# Tuning a nanobody against Heliobacterium SpoVG

The target was the septation regulator SpoVG from Heliobacterium, possibly just one domain of the full protein. The site in question combined a helical face with a neighbouring loop and strand.

Target sequence: MMVTNVKLKKFDAERKVKAVVSVTLDNAFVVHDIKVVESPKGLIVTMPSRKIRSGGYRDIAHPISQEAREMISKAVLDTFERAQIEGASTL

Starting nanobody (VHH, 120 residues): EVQLAESGGGLVEPGGSLRLSCAASGRTFSDLSLGWGRQAPGKQRELVATIRDNGEILYVDSVKGRFTISRDNAKNTVYLQMNSLKPEDTAVYYCNARYIDSGGRFKESWGQGTQVTVSS

In silico complex, binder last:
Amino acid sequence: MMVTNVKLKKFDAERKVKAVVSVTLDNAFVVHDIKVVESPKGLIVTMPSRKIRSGGYRDIAHPISQEAREMISKAVLDTFERAQIEGASTL
Amino acid sequence: EVQLAESGGGLVEPGGSLRLSCAASGRTFSDLSLGWGRQAPGKQRELVATIRDNGEILYVDSVKGRFTISRDNAKNTVYLQMNSLKPEDTAVYYCNARYIDSGGRFKESWGQGTQVTVSS
């Protein structure tokens, strides 16, 4: 399984949610609403989630292997770094 | 988790040069994406240069050709060679490290900063 595209949907260096991306896997499956979020401990990558009845959140989609998790996180990190450096807020 | 310590800042004349250094510890250095950011008075902190774990280097347009980022994995150190300095380069410069943790999550750390002042 490979990340075949990362599309930057939003980029806002001034907000807690720094970026929103879509990740395409094997040219066949897209996961929307992956976010780069600022937290007190630094930036984190979050999976799309929904609020559940008990008041918490549950991921709608997530990687289930360490290899997949690292691959997705690296692809998102690369896109985010390039946007910070090159000012890719054209979209 | 990642500790970053910058050095090499100071006062320099326009056209002069400085070399910043940053020692990193707390994680395997070769796994880090390293960079430098700066914050001028009244402005937001901006990344200006990065060097990835695979050696890929990116610069903002305002420093291309004047600044050179490099890393020495044997010394756990990232450098920023700043040449042809201008008054607008005056800022606090921060070392930056980015990595993927054991849970596969993207993480970021910043150093304490070192002041660079380019005299008018």
């Amino acid at each position: 399984m490979m990340v075949t595209n990362v599309k930057l949907k939003k980029f806002d260096a001034e907000r807690k949610v720094k970026a929103v991306v879509s990740v395409t896997l094997d040219n066949a499956f897209v996961v929307h609403d992956i976010k780069v979020v600022e937290s007190p401990k630094g930036l984190i990558v979050t999976m799309p989630s929904r609020k559940i009845r008990s008041g918490g959140y549950r991921d709608i989609a997530h990687p289930i292997s360490q290899e997949a998790r690292e691959m997705i996180s690296k692809a998102v990190l690369d896109t985010f770094e390039r946007a910070q450096i090159e000012g890719a807020s054209t979209l | 988790e990642v500790q970053l310590a910058e050095s090499g800042g100071g006062l320099v004349e326009p056209g002069g040069s400085l070399r910043l250094s940053c020692a990193a510890s707390g994680r395997t250095f070769s796994d880090l994406s390293l960079g430098w950011g700066r914050q001028a008075p009244g402005k937001q902190r901006e990344l200006v240069a990065t060097i990835r774990d695979n050696g890929e280097i990116l610069y903002v347009d305002s420093v291309k050709g004047r600044f050179t980022i490099s890393r020495d994995n044997a010394k756990n150190t990232v450098y920023l060679q700043m040449n042809s300095l201008k008054p607008e380069d005056t800022a606090v410069y921060y070392c930056n490290a980015r990595y993927i943790d054991s849970g596969g999550r993207f993480k970021e750390s910043w150093g304490q900063g070192t002041q660079v002042t380019v005299s008018s």

Residues are numbered sequentially along each chain, with no antibody numbering scheme. Every structure came from a model, and every effect on binding was predicted from those structures rather than measured. The starting nanobody had no reliable docking position on the target.

## The CDR3 loop

R98K, in CDR3, lowered computed binding relative to the start. The substitution kept the positive charge while replacing a guanidinium group with an amine. Neither version docked convincingly, so there were no dependable contacts to explain the drop.

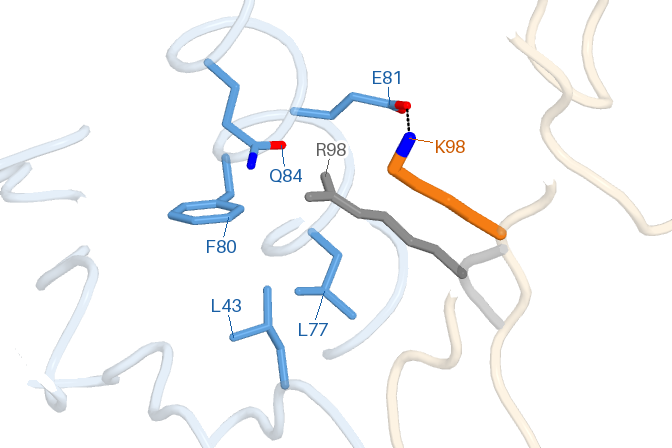
R98K near target Leu43, Leu77, Phe80, Glu81 and Gln84, with the old side chain in gray, the new one in orange and target residues in blue. These views use one predicted model apiece and draw its polar contacts as dashes; the text counts only contacts that most of the models share.

G103K + G104Q also left the nanobody less likely to bind than the start, by the model. Replacing two CDR3 glycines added bulk and probably restricted the loop's backbone, but with the pose still unresolved, the cause was unclear.

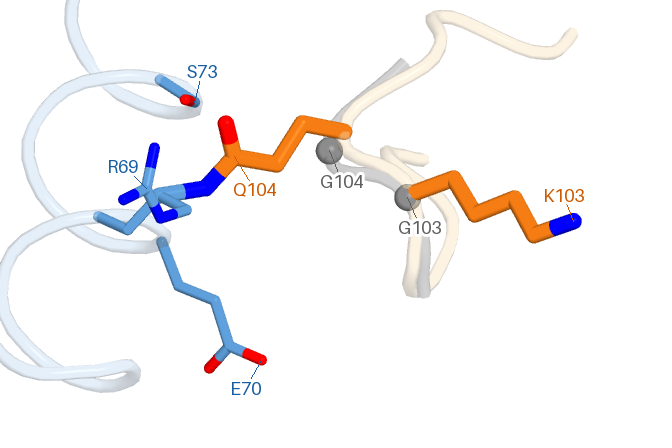
G103K + G104Q near target Arg69, Glu70 and Ser73, with the old binder laid onto the new pose.

With N54S + R105Y, computed binding went up. A defined pose appeared, in which the binder's Tyr105 lay against target Lys41, Gly42 and Ile44, while Ser54 in CDR2 made no consistent contact. An aromatic ring can cover a lysine's hydrocarbon stem and an isoleucine without bringing another positive charge to the lysine. That made tyrosine a plausible contributor, although the two substitutions were not separated. This pair became the best design so far.

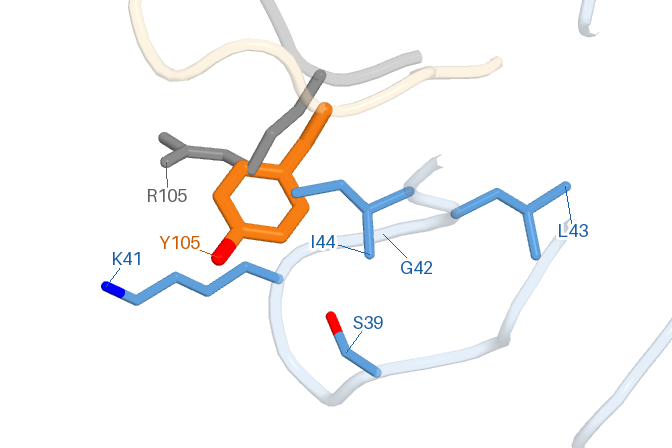
R105Y beside target Ser39 and Lys41 through Ile44, with the old binder laid onto the new pose.

Y59F + Y105G made about no difference to computed binding. Position 59 in CDR2 only grazed target Ile85 with either ring. Gly105 gave up the tyrosine's contacts and merely brushed target Leu43, and the nanobody shifted. Binder Val60 now met target Ile85, and the Gly104 backbone hydrogen-bonded to target Ser73. Meanwhile, binder Thr50 lost its packing on Ile85, Arg52 its salt bridge to Asp78, and Arg98 its packing on Glu81. The new arrangement may have offset the missing ring, but it was not kept.

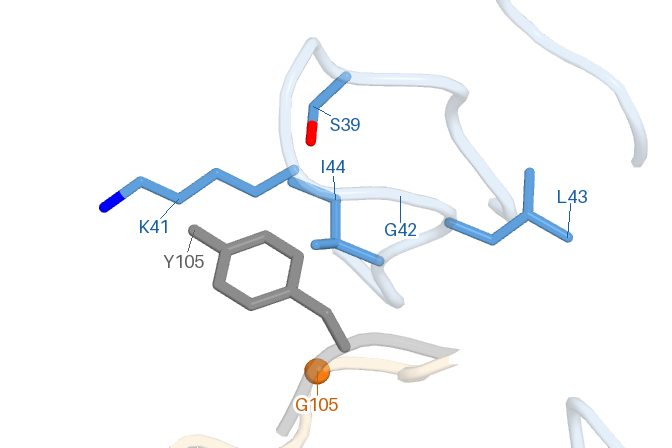
Y105G beside target Ser39, Lys41, Gly42, Leu43 and Ile44.

F106Q made the nanobody far more likely to bind, by the model. The binder's Phe106 had rested on target Leu43 and Leu77 and formed a main-chain hydrogen bond with Leu43. Glutamine preserved that bond and the Leu77 contact, but stopped packing on Leu43. Elsewhere, binder Lys107 settled against target Lys41 and Val60 against Ile85, while Arg98 again lost its packing on Glu81. A slimmer, more flexible side chain may have let CDR3 seat better along the target's strand. The substitution was carried forward.

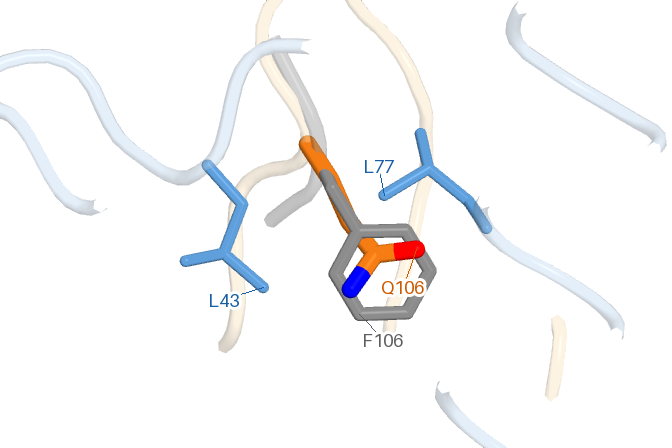
F106Q next to target Leu43 and Leu77.

## CDR1, CDR2 and CDR3 along the helix

Computed binding fell sharply with S33L + D53E. In the best design so far, Ser33 of CDR1 hydrogen-bonded to target Glu81, and Asp53 of CDR2 formed a salt bridge with target Lys74. The variant could no longer be placed reliably. Leucine has no hydroxyl to offer, and glutamate holds its charge one carbon farther out, so either substitution could have disturbed these polar contacts.

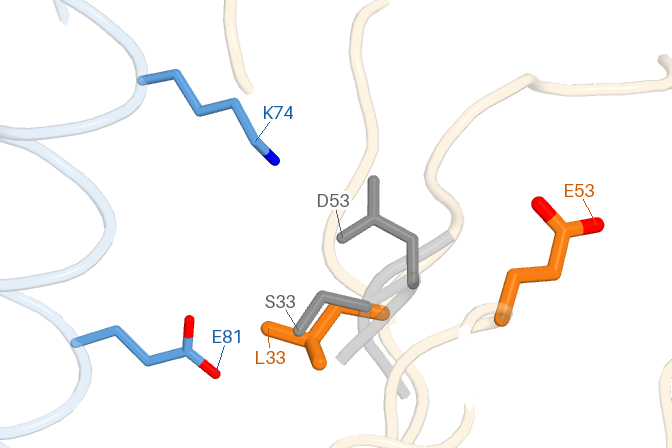
S33L + D53E with target Lys74 and Glu81.

I100F + Y105F brought computed binding down. The binder's Phe100 touched target Lys74 and Leu77, as isoleucine had, and Phe105 retained the tyrosine's contacts with Lys41, Gly42 and Ile44. The only contact lost was binder Lys107's packing on target Lys41. Extra bulk at 100 or the missing hydroxyl at 105 might have mattered, but the contacts did not distinguish them.

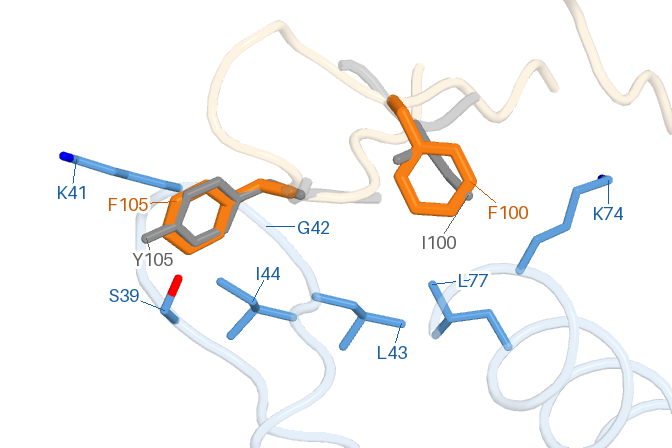
I100F + Y105F with target Ser39, Lys41 through Ile44, Lys74 and Leu77.

R52L + I100L was more likely to bind, by the model. Arg52 in CDR2 had formed salt bridges with target Asp78 and Glu81 and a hydrogen bond to the Asp78 backbone, but it also sat near the positive Arg82. Leu52 simply packed against Asp78 and Glu81. In CDR3, Leu100 contacted target Glu70 and Lys74, whereas isoleucine had contacted Lys74 and Leu77.

The neighbours adjusted too. Binder Asp53 traded its Lys74 salt bridge for packing and gained a backbone hydrogen bond to target Asp78, despite their matching charges. Binder Arg98 lost a hydrogen bond to target Gln84, and Tyr105 came off Gly42. Exposed salt bridges often contribute little because water competes for them, so closer packing and relief from Arg82 could have outweighed their loss. Neither leucine was tested alone, and both were kept.

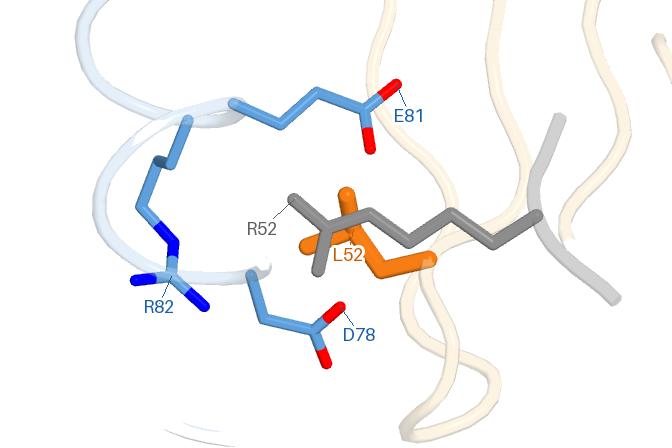
R52L against target Asp78, Glu81 and Arg82.

## The CDR3 tip, its flanks and CDR2

G104N left computed binding essentially level. The binder's Gly104 had only skimmed target Leu43, Ile44 and Arg69, whereas asparagine hydrogen-bonded to Gln66 and leaned on Arg69. The cost of stripping water from an amide, or of losing glycine's flexibility, may have cancelled the benefit. Glycine stayed.

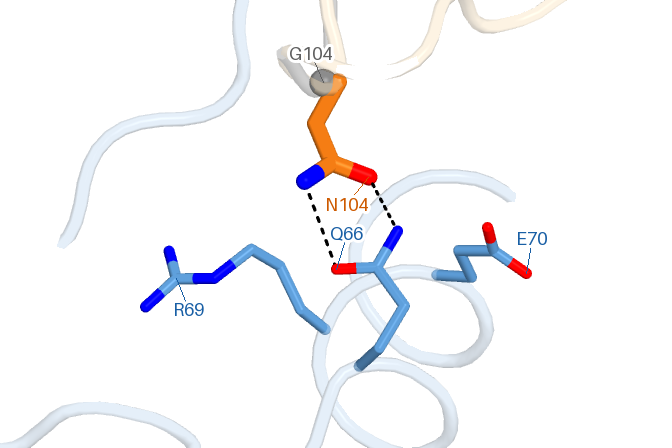
G104N near target Gln66, Arg69 and Glu70.

By the model, L58K + G103Y was much less likely to bind. Leu58 in CDR2 had packed on target Arg82 and Ile85, and Gly103 had lightly touched Ile44 and Arg69. No dependable pose remained. Lysine would put a positive charge beside Arg82 and suit Ile85 poorly, while tyrosine might distort the CDR3 turn. Either explanation was possible.

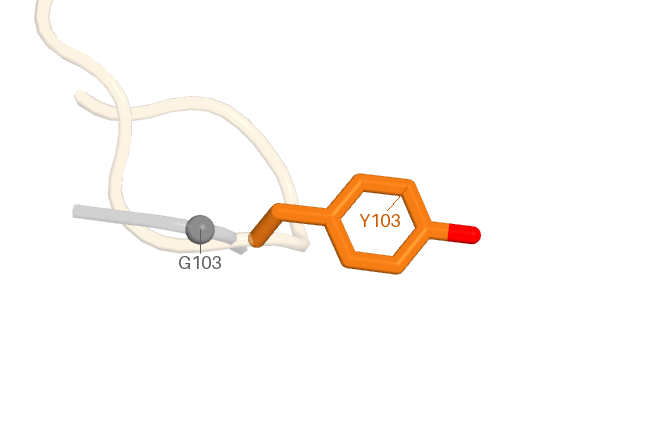
G103Y, with the variant laid onto the earlier design's pose and no target residue close enough to be drawn.

For R98K + K107I, computed binding hardly moved. The binder's Lys98 maintained arginine's salt bridge to target Glu81. Ile107 still packed on target Lys41 but lost the hydrogen bond to its backbone. In possible compensation, binder Asp101 gained a salt bridge to Lys41, and Gln106 packed on target Leu43. The pair was tolerated but not adopted.

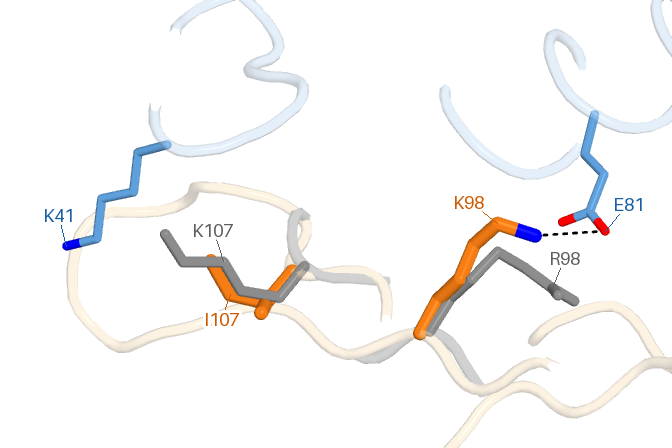
R98K + K107I with target Lys41 and Glu81.

L52N + Q106W sent computed binding a long way down. The binder's Asn52 scarcely reached target Asp78, where leucine had covered both Asp78 and Glu81. Trp106 kept the main-chain bond to target Leu43 and spread across Leu43, Lys74 and Leu77. Binder Asp53 regained its Lys74 salt bridge but lost its packing there and its backbone bond to Asp78. Binder Thr50 lost a hydrogen bond to Glu81, while Leu100 picked up target Ser73.

Both substitutions were suspect, since asparagine appeared to loosen CDR2's fit and tryptophan restored aromatic bulk where glutamine had outperformed phenylalanine.

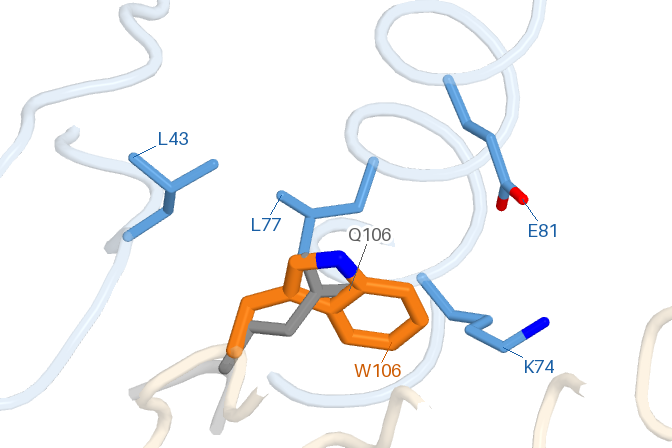
Q106W among target Leu43, Lys74, Leu77 and Glu81.

## CDR3 at the target's loop and strand

Y105H on its own made the nanobody far less likely to bind, by the model. Like the binder's Tyr105, histidine contacted target Lys41 and Ile44, and it added Gly42. Those contacts did not explain so large a drop. In this pose, a smaller, more polar ring may have covered the patch less effectively.

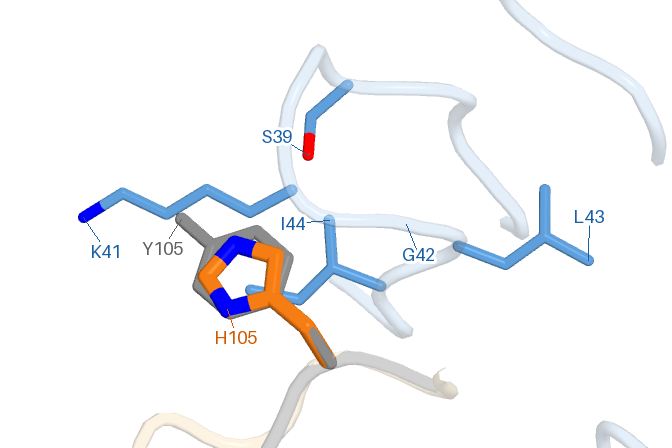
Y105H beside target Ser39, Lys41, Gly42, Leu43 and Ile44.

A large fall in computed binding followed L100H + Y105L. The binder's Leu100 had rested on target Glu70 and Lys74, and Tyr105 on Lys41 and Ile44, but the variant had no trustworthy pose. Making one contact more polar and removing the flat ring from the other may have weakened CDR3's hold in two places.

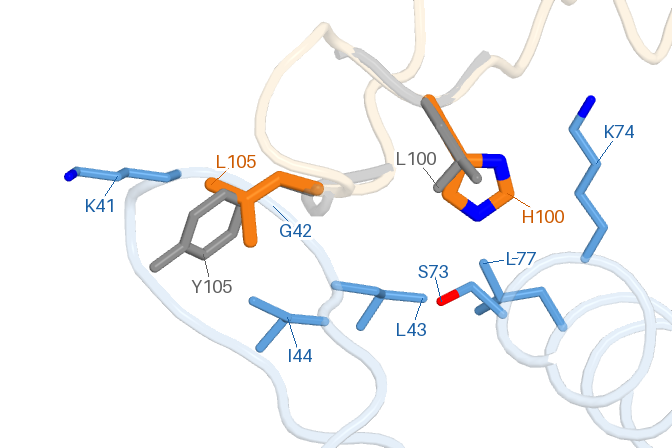
L100H + Y105L near target Lys41 through Ile44, Ser73, Lys74 and Leu77, with the variant laid onto the earlier design's pose.

R98K + Y105R cut computed binding heavily. Binder Lys98 again preserved the salt bridge with target Glu81. Arg105 hydrogen-bonded to target Ser39 and packed on Lys41 and Gly42, but abandoned Ile44. Since R98K had been tolerated alongside K107I, the arginine at 105 was the likelier cause, bringing a positive charge to Lys41 and leaving a hydrophobic side chain uncovered. The pairing left that unproven.

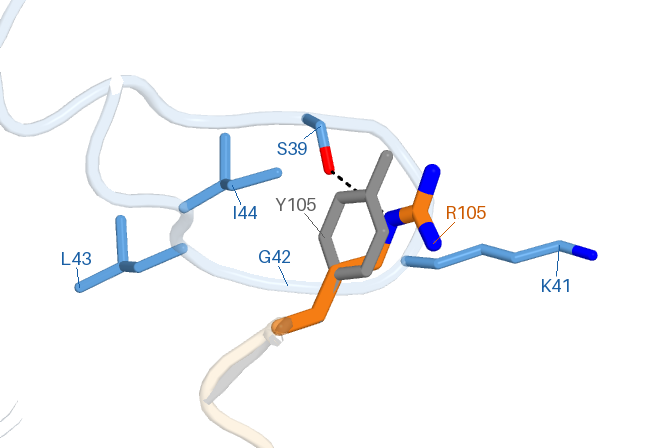
Y105R beside target Ser39, Lys41, Gly42, Leu43 and Ile44.

G104K + Y105G was much less likely to bind, by the model, and its docking position became uncertain. It removed the binder's ring from target Lys41 and Ile44 and placed a lysine where glycine had approached target Arg69. Gly105 had been tolerated earlier, with a shifted pose and different residues at 52, 59, 100 and 106. The fall could therefore have reflected Lys104, a greater dependence on tyrosine in this design, or both.

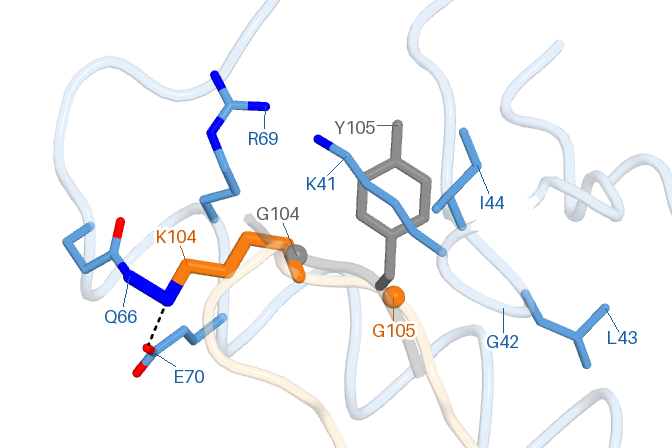
G104K + Y105G with target Lys41 through Ile44, Gln66, Arg69 and Glu70.

## The whole interface

The best design overall carried R52L + N54S + I100L + R105Y + F106Q. It was far more likely to bind than the start, by the model, and its interface was predicted with confidence.

Final sequence: EVQLAESGGGLVEPGGSLRLSCAASGRTFSDLSLGWGRQAPGKQRELVATILDSGEILYVDSVKGRFTISRDNAKNTVYLQMNSLKPEDTAVYYCNARYLDSGGYQKESWGQGTQVTVSS

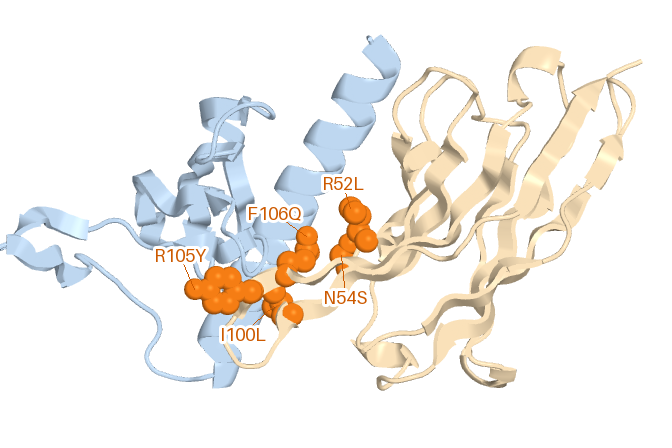
The final complex, with the target in pale blue, the binder in pale orange and side chains that differ from the start as orange spheres.

At the target's loop and strand, the predictions favored tyrosine at binder position 105, covering Lys41 and Ile44. They preferred glutamine to phenylalanine at 106, with its main chain bonded to Leu43 and its side chain on Leu77. Binder Lys107 added a hydrogen bond to the Lys41 backbone, though it appeared replaceable.

Along the helix, the favored design used medium-sized hydrophobic side chains even against charged target residues: Leu100 on Glu70 and Lys74, Leu52 on Asp78 and Glu81, and Leu58 on Arg82 and Ile85. Polar contacts surrounded them, with binder Asp53 and Ser54 bonded to Asp78, Thr50 and a positive residue at 98 engaging Glu81, and Glu56 paired with Arg82. Framework Leu47 packed on target Glu81 and Ile85, and Asp61 reached Ser89, although neither was varied.

The predictions argued most directly against histidine at 105 and phenylalanine at 106. Paired substitutions also cautioned against polar replacements for the three leucines, larger residues at 33 and 53, bulky residues at 103, and new positive charges facing target Lys41, Arg69 or Arg82.